The surface this antibody covers is mostly helical, with loop residues and the end of the chain alongside, and it mixes acidic, basic and aromatic side chains. It belongs to the OriC-binding nucleoid-associated protein from Erwiniaceae. All structures and binding effects described here are computed predictions, not laboratory measurements.

Target sequence: MTVHDYLLKFRKVSSLDSLERLFDHLNYSLTDEQDIINMYRAADHRRAELVSGGRLFDLGQVPKSVWHYVV

Starting antibody Fv: VH: EVQLVESGGGLVQPGGSLRLSCSASGFSFSYSQMHWVRQVPGKGLVWISFTMHNGSYTAYADSVRGRFIISRDNAKNTLYLEMNNLRGEDTAVYYCARDFRGRFDWGQGTLVTVSS VL: DIQLTQSPDSLAVSLGERATINCKSSQSLDDIYLGRSKLNWYQQRPGQPPRLLIHWALIRASGVPDRFSGSGFGTDFTLTITSLQAEDVAIYYCQQSTFSRSTFGQGTKLEIK

Predicted starting complex, target first:
Amino acid sequence: MTVHDYLLKFRKVSSLDSLERLFDHLNYSLTDEQDIINMYRAADHRRAELVSGGRLFDLGQVPKSVWHYVV
Amino acid sequence: EVQLVESGGGLVQPGGSLRLSCSASGFSFSYSQMHWVRQVPGKGLVWISFTMHNGSYTAYADSVRGRFIISRDNAKNTLYLEMNNLRGEDTAVYYCARDFRGRFDWGQGTLVTVSS
Amino acid sequence: DIQLTQSPDSLAVSLGERATINCKSSQSLDDIYLGRSKLNWYQQRPGQPPRLLIHWALIRASGVPDRFSGSGFGTDFTLTITSLQAEDVAIYYCQQSTFSRSTFGQGTKLEIK
């Protein structure tokens, strides 16, 4: 699956708590290196959206200042 | 608070073996990727090994591949490094590191000395 | 393999002054999907394990004084320490990590002049 495919999965949840539960499930179940890398990227992107009040960003378009708020 | 405590270091002769342990607490060990990094006294940090959270994938620096085996026991929250056929160049402080989104949290290190 | 080269290898700076440490990567560390760089900085005081200072090139780790800052993108990164204090005497390392591997710079020793 692509980064965008995983992002669409993460956009189905609207809280950091729900996101982290879905992330943990995928992180435990995935075994393909490229899928894991893509999933990790999507999860971080969604974390940035959620700390920005749920504002959606296109991939690569998260402002650098937003990353100060992502744990 | 992330805590990592390495143990099992000591003096060993060339060609000998040791097993290092790293006891982990303060985070979800079974969901965490883990590394070993070593540092020859007075020298820089050198990455040596990686394991996935479930142990399904491991990686090694060329200098240790075939001699060192990384493993983990998620039920005991413990990371291991089995070191075989030790050489003088393996003398170093060995650090256990938790990988959190590319960021390392470090233990205190355990010294391995390989000397005749 | 990604190589990281720090400069200088060592420097001496007066208390209260600014120290600048550079890290150059053999390959871009930018992640185009996230718009950030995968470069970290660590401090290692004598006799201690490394401590994370900066992650994603720009972001101070929790508990790190604001006199520490990171900058850069692509292949060129900088750690800046303003208002240098005695406790800042240490060796500083830059780090990159891919999924399953990591590389460290050779280290920069910082001393008080």

Antibody residues are marked HC for heavy chain or LC for light chain, and residues without either prefix belong to the target. Numbering runs sequentially along each chain and follows no antibody scheme. Each design is built on the current lead, the best sequence so far, and compared with it.

The first design is HC Y31->K, in CDR-H1. The tyrosine lies against target D24 and Y28, and its backbone hydrogen-bonds to N27. Predicted affinity is higher, and this design becomes the current lead. The lysine keeps the backbone bond and the D24 contact while adding a salt bridge to that aspartate. The charge pair probably outweighs the packing on Y28, which both this position and HC H53 give up.

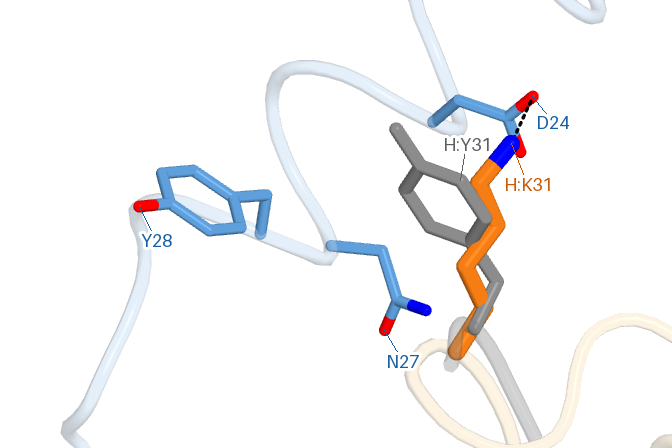
HC Y31->K beside target D24, N27 and Y28, with the old side chain gray, the new one orange and target residues blue. Throughout, dashed lines are the polar contacts of just the one model drawn; the text follows the consensus of the predictions, so the two can differ.

Next comes LC D31->N + LC Y33->F + LC I59->L. In CDR-L1, the aspartate pairs with target R41, while the tyrosine touches V3 and R41 and bonds backbone to backbone with G60. The isoleucine, in CDR-L2, rests on W67 and H68. Computed binding goes down sharply, and the mutations are discarded. No reliable bound arrangement emerges, so contacts cannot explain the loss. Even conservative substitutions can be costly in combination.

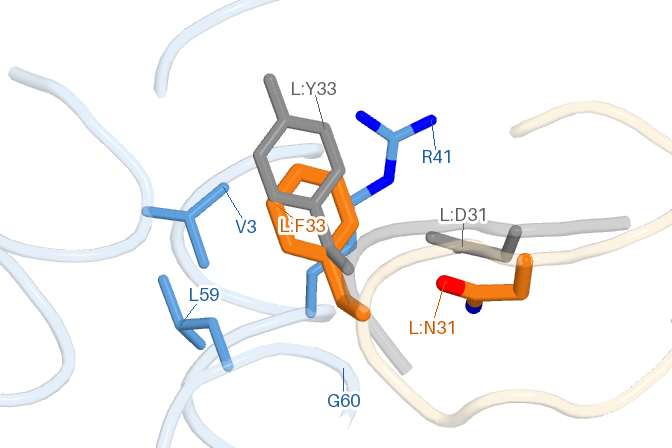
LC Y33->F + LC D31->N, with target V3, R41, L59 and G60.

HC Y57->F + LC K38->D + LC F99->L spans both chains. The CDR-H2 tyrosine touches target E33, the CDR-L1 lysine sits near the positive R41, and the CDR-L3 phenylalanine covers E33, I36, I37 and Y40. The modelled interaction gets stronger, and all three mutations join the current lead. HC F57 still touches E33, LC L99 retains I36, I37 and Y40, and LC D38 has no lasting target contact. Relief of repulsion with R41 is a plausible reason, though no mutation is tested alone.

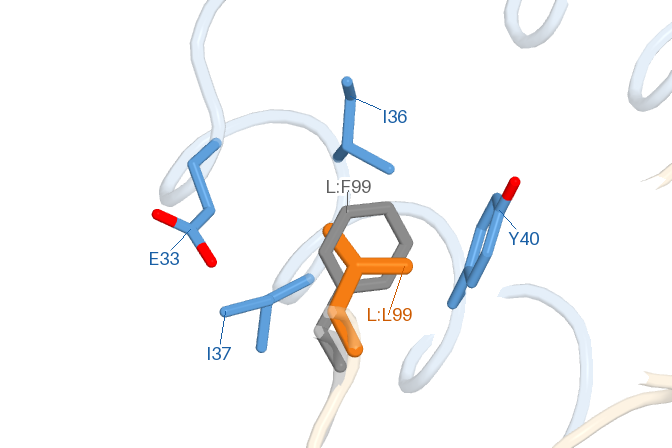
LC F99->L among target E33, I36, I37 and Y40.

In HC N54->K + HC R101->K + LC I59->T, the outgoing asparagine only grazes target Y28, and the isoleucine contacts W67 and H68. The CDR-H3 arginine pairs with D44, lies against the like-charged R47 and bonds to the V71 backbone. Predicted affinity is about the same, so the current lead stays. HC K54 packs against Y28 and bonds to the backbones of Y28 and L30, HC K101 keeps the D44 and V71 links, and LC T59 bonds to H68 but leaves W67. Lost packing, including LC L34 on D44 and LC L99 on I36, may cancel the gains.

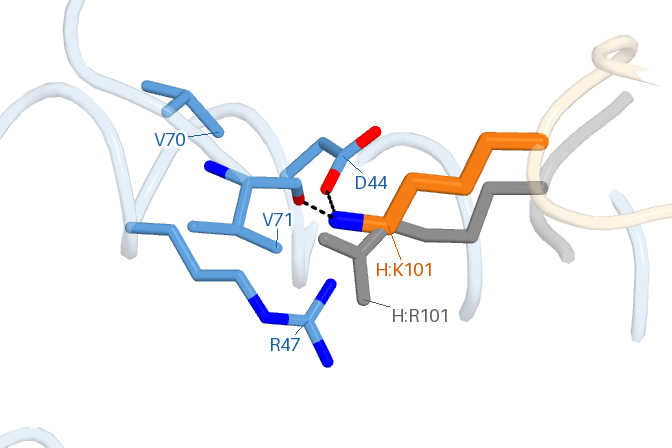
HC R101->K near target D44, R47, V70 and V71.

LC R36->V replaces a CDR-L1 arginine that forms a salt bridge with target D44 and leans on W67. Computed binding holds steady, and the mutation is not kept. Valine preserves the W67 contact, and LC W56 now touches D44. The salt bridge seems replaceable, perhaps because pairing charges also means paying to strip water from them.

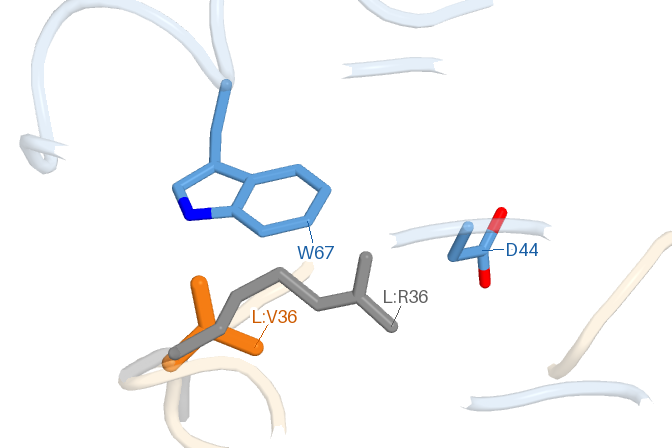
LC R36->V beside target D44 and W67.

LC R36->I puts a slightly larger branched side chain in place of the same arginine, next to D44 and W67. The design is predicted to bind about as well as the current lead, which stands. Isoleucine packs against W67, while LC W56 picks up D44 and LC L99 picks up E33. Aliphatic packing again appears to be enough here.

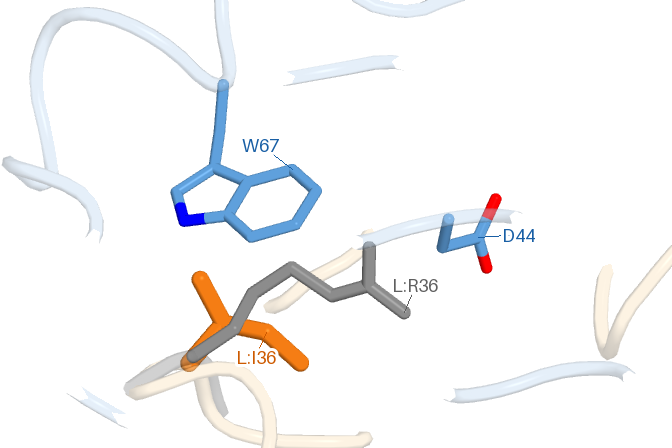
LC R36->I with target D44 and W67.

HC K31->W + HC N54->Y + LC I32->M changes the lysine paired with target D24 and two residues that merely brush Y28 and G60, respectively. The combination is computed to be unfavorable and is dropped. Tryptophan touches D24 but cannot form a salt bridge, tyrosine settles against Y28, and methionine stays peripheral. Elsewhere, HC R101 switches its salt bridge from D44 to E20. Losing the D24 pair is a likely cause, consistent with the earlier preference for lysine over an aromatic ring.

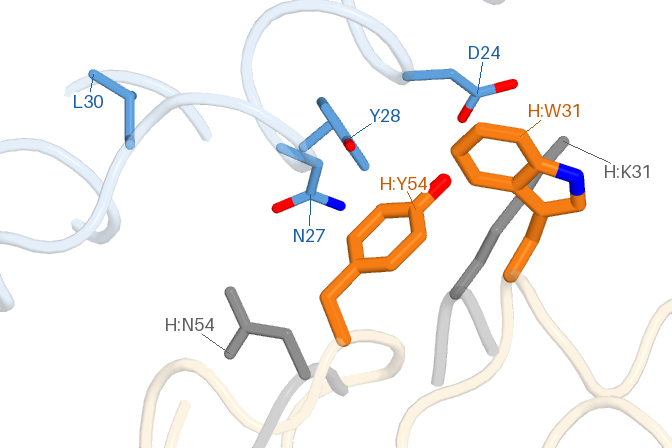
HC K31->W + HC N54->Y, with target D24, N27, Y28 and L30.

LC R36->W returns to the arginine that contacts D44 and W67. Predicted affinity is far lower, so the arginine remains. Tryptophan still touches W67 and loses the salt bridge, just as valine and isoleucine do, so these contacts alone do not explain the drop. Its large, rigid ring may fit the space poorly.

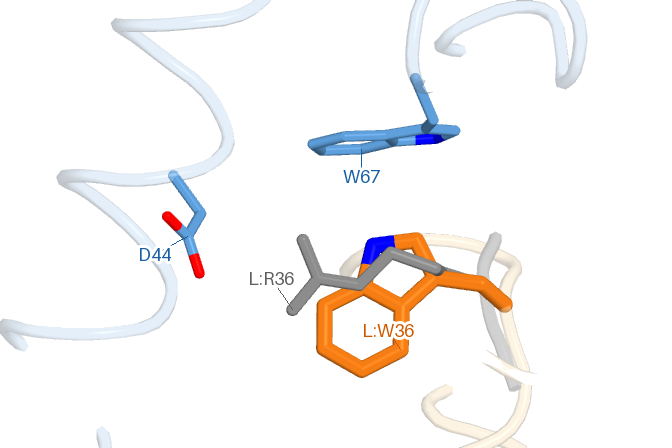
LC R36->W next to target D44 and W67.

The next design is HC Q33->K + LC L34->T + LC S100->D. The CDR-H1 glutamine hydrogen-bonds to target Y40, and the CDR-L3 serine to E33. The CDR-L1 leucine nestles among R41, D44, H45 and W67, with a backbone bond to W67. The modelled interaction gets weaker, and none of the mutations is retained. Lysine finds no stable partner, threonine keeps only the W67 interactions, and aspartate places a negative charge beside E33. Any of these changes could contribute to the loss.

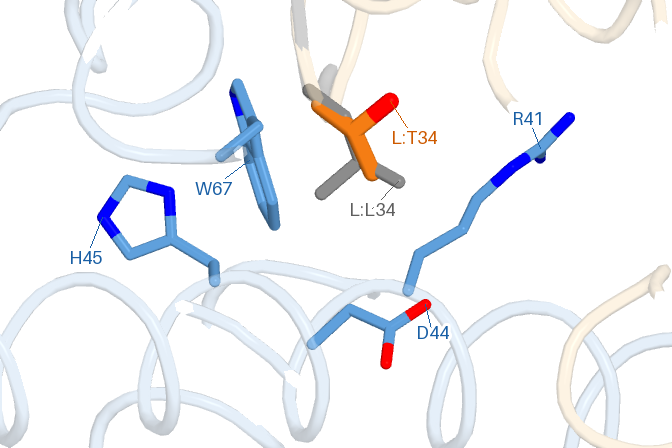
LC L34->T among target R41, D44, H45 and W67.

With LC R36->S, the arginine at D44 and W67 gives way to a small polar residue. Computed binding goes down, leaving the current lead in place. Serine makes no persistent target contact, although LC W56 and LC L99 gain the same contacts as in the isoleucine design. Together, the variants suggest that this position needs enough hydrocarbon to reach W67, without the bulk of tryptophan.

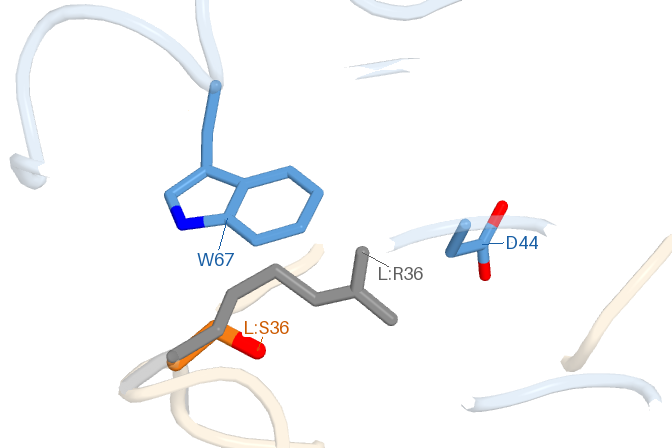
LC R36->S near target D44 and W67.

HC H53->W enlarges a CDR-H2 histidine that rests on target N27 and hydrogen-bonds to its backbone. The change is computed to be neutral and is not adopted. Tryptophan keeps both interactions and also reaches Y28, which suggests that extra packing on this tyrosine is worth little.

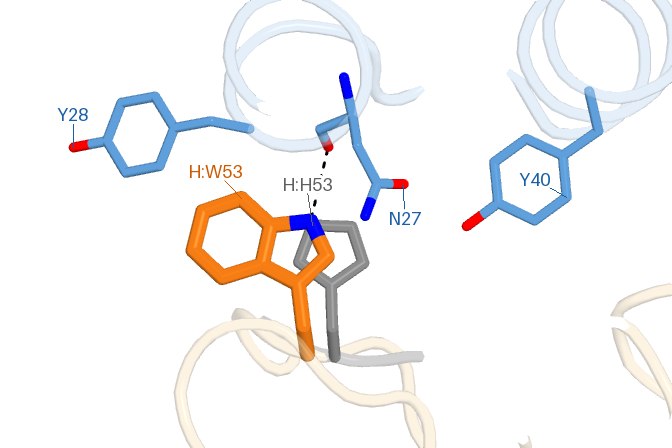
HC H53->W with target N27, Y28 and Y40.

HC F100->N + HC R103->Y + LC Y33->G alters CDR-H3 and CDR-L1. The phenylalanine lies against target V71, which the arginine only skims, and the tyrosine contacts V3, R41 and the G60 backbone. This design is predicted to bind much worse and is set aside. Neither new heavy-chain residue holds a target contact, and glycine retains only the backbone bond. HC R101 also stops packing against R47, and LC D31 against R41. Stripping aromatic packing from two sites probably hurts, and glycine may loosen its loop.

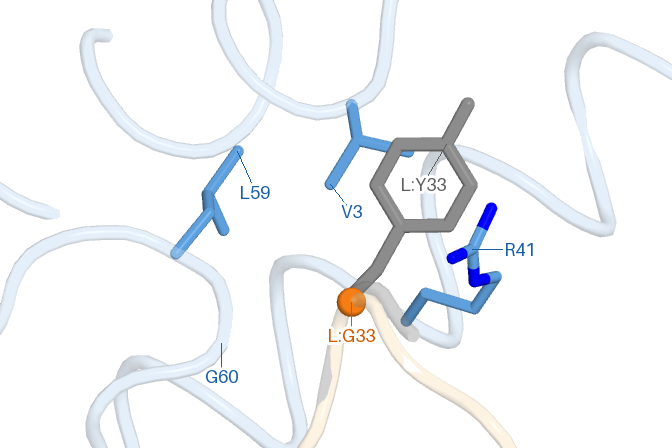
LC Y33->G beside target V3, R41, L59 and G60.

In HC F57->L + LC D31->N + LC I32->L, the original phenylalanine touches target E33, the aspartate packs and pairs with R41, and the isoleucine grazes G60. The modelled interaction is essentially unchanged, and the current lead is retained. HC L57 keeps the E33 contact, LC N31 hardly reaches R41, and LC L32 brushes L59 and G60. Losing the R41 salt bridge is tolerated here, so LC D31->N alone may not account for the steep fall in the earlier design that contains it.

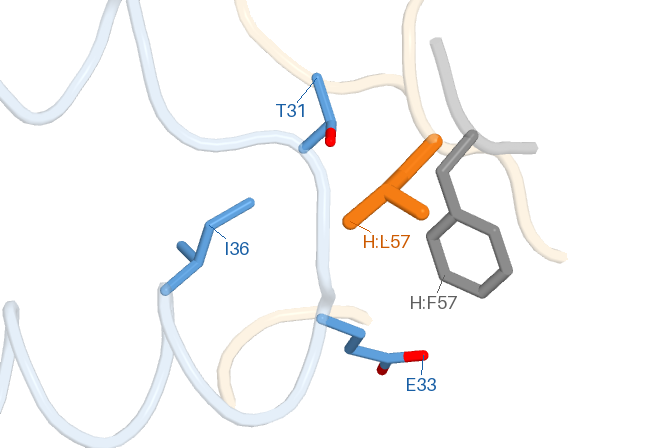
HC F57->L near target T31, E33 and I36.

HC H53->Y + HC R103->W + LC I59->S replaces the histidine on target N27, the arginine at the edge of V71 and the isoleucine on W67 and H68. Predicted affinity is lower, and the set is rejected. Tyrosine keeps the N27 interactions and adds Y28, tryptophan finds no steady partner, and serine bonds to H68 but loses W67. That lost packing may matter, but threonine loses it too in a neutral design, so the cause remains uncertain.

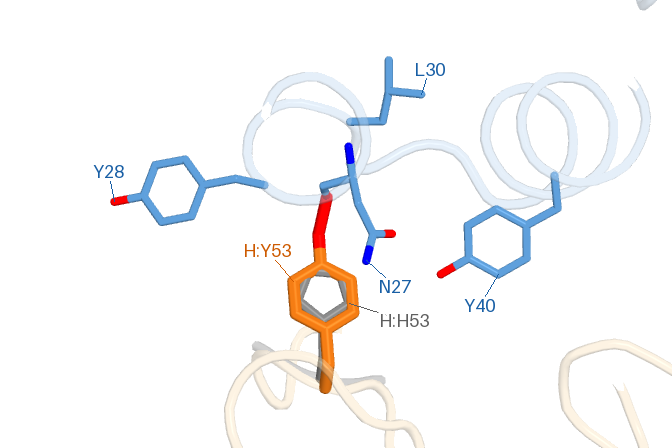
HC H53->Y with target N27, Y28, L30 and Y40.

HC F57->K + LC I32->K + LC Y33->R introduces positive charges. The phenylalanine touches target E33, the isoleucine skims G60, and the tyrosine contacts V3, R41 and the G60 backbone. Computed binding stays level, so nothing is carried forward. HC K57 forms a salt bridge with E33, and LC K32 remains marginal. LC R33 keeps the backbone bond and packs against R41 and L59, but brings like charges together. Attraction at E33 may offset repulsion at R41.

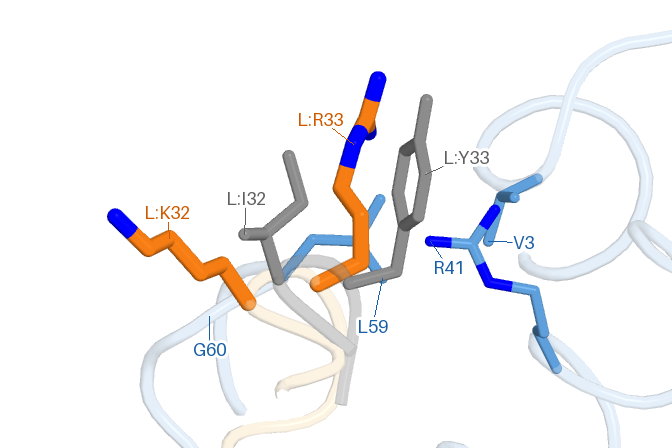
LC Y33->R + LC I32->K, with target V3, R41, L59 and G60.

HC Q33->N + HC F57->I + LC L58->D changes the glutamine bonded to target Y40, the phenylalanine on E33 and a CDR-L2 leucine that scarcely reaches K64 and H68. The design is predicted to bind better and becomes the current lead. Asparagine keeps the Y40 bond, isoleucine keeps the E33 contact, and aspartate forms a salt bridge with K64. Elsewhere, HC R103 bonds to the V71 backbone, LC L99 touches E33, and HC R101 trades D44 for E20. Those shifts also occur in neutral or unfavorable designs, making the K64 pair the likelier explanation, although its effect is not isolated.

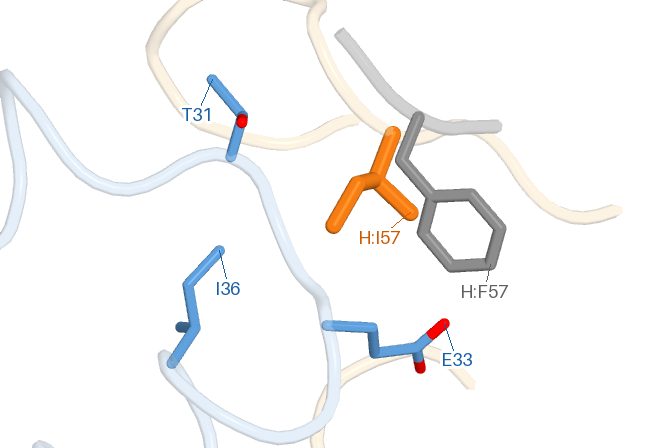
HC F57->I beside target T31, E33 and I36.

This last design is the best overall, with a confidently modelled interface and far higher predicted affinity than the starting antibody. It carries HC Y31->K + HC Q33->N + HC Y57->I + LC K38->D + LC L58->D + LC F99->L.

Final antibody Fv: VH: EVQLVESGGGLVQPGGSLRLSCSASGFSFSKSNMHWVRQVPGKGLVWISFTMHNGSITAYADSVRGRFIISRDNAKNTLYLEMNNLRGEDTAVYYCARDFRGRFDWGQGTLVTVSS VL: DIQLTQSPDSLAVSLGERATINCKSSQSLDDIYLGRSDLNWYQQRPGQPPRLLIHWADIRASGVPDRFSGSGFGTDFTLTITSLQAEDVAIYYCQQSTLSRSTFGQGTKLEIK

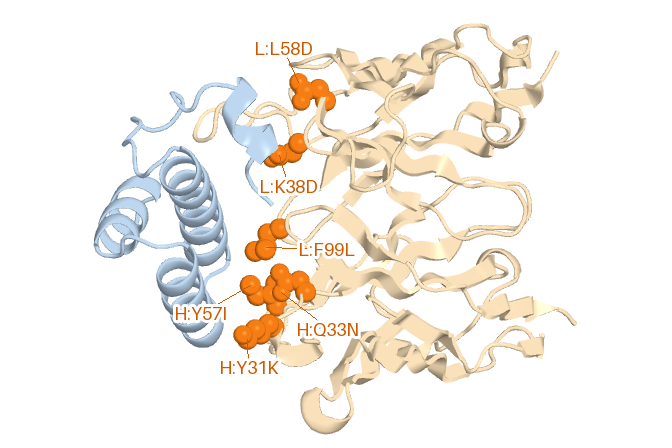
The whole final complex, with the target pale blue, the antibody pale orange and side chains that differ from the start as orange spheres.

Against this target, the predictions favor matching local charges. The clearest case is lysine at HC 31 opposite D24. Grouped mutations also support aspartate at LC 58 opposite K64 and the removal of positive charge at LC 38 near R41. Not every salt bridge counts equally, since those from LC 31 and LC 36 can be lost with little computed change.

Nonpolar packing carries much of the remaining modelled interface. LC L34, LC W56 and LC I59 surround W67, where LC 36 suits arginine or a branched aliphatic residue. LC L99 covers I36, I37 and Y40, HC M52 touches I36, HC F100 meets V71, and a large side chain at LC 33 lies along R41. The favored polar contacts are an amide at HC 33 for Y40 and serine at LC 100 for E33, while HC 57 accepts varied side chains.

The predictions argue against serine or tryptophan at LC 36 and show no benefit from extra aromatic packing on Y28. With less certainty, because the mutations come in groups, they also disfavor shrinking LC Y33, LC L34 or HC F100, and placing an acid next to E33.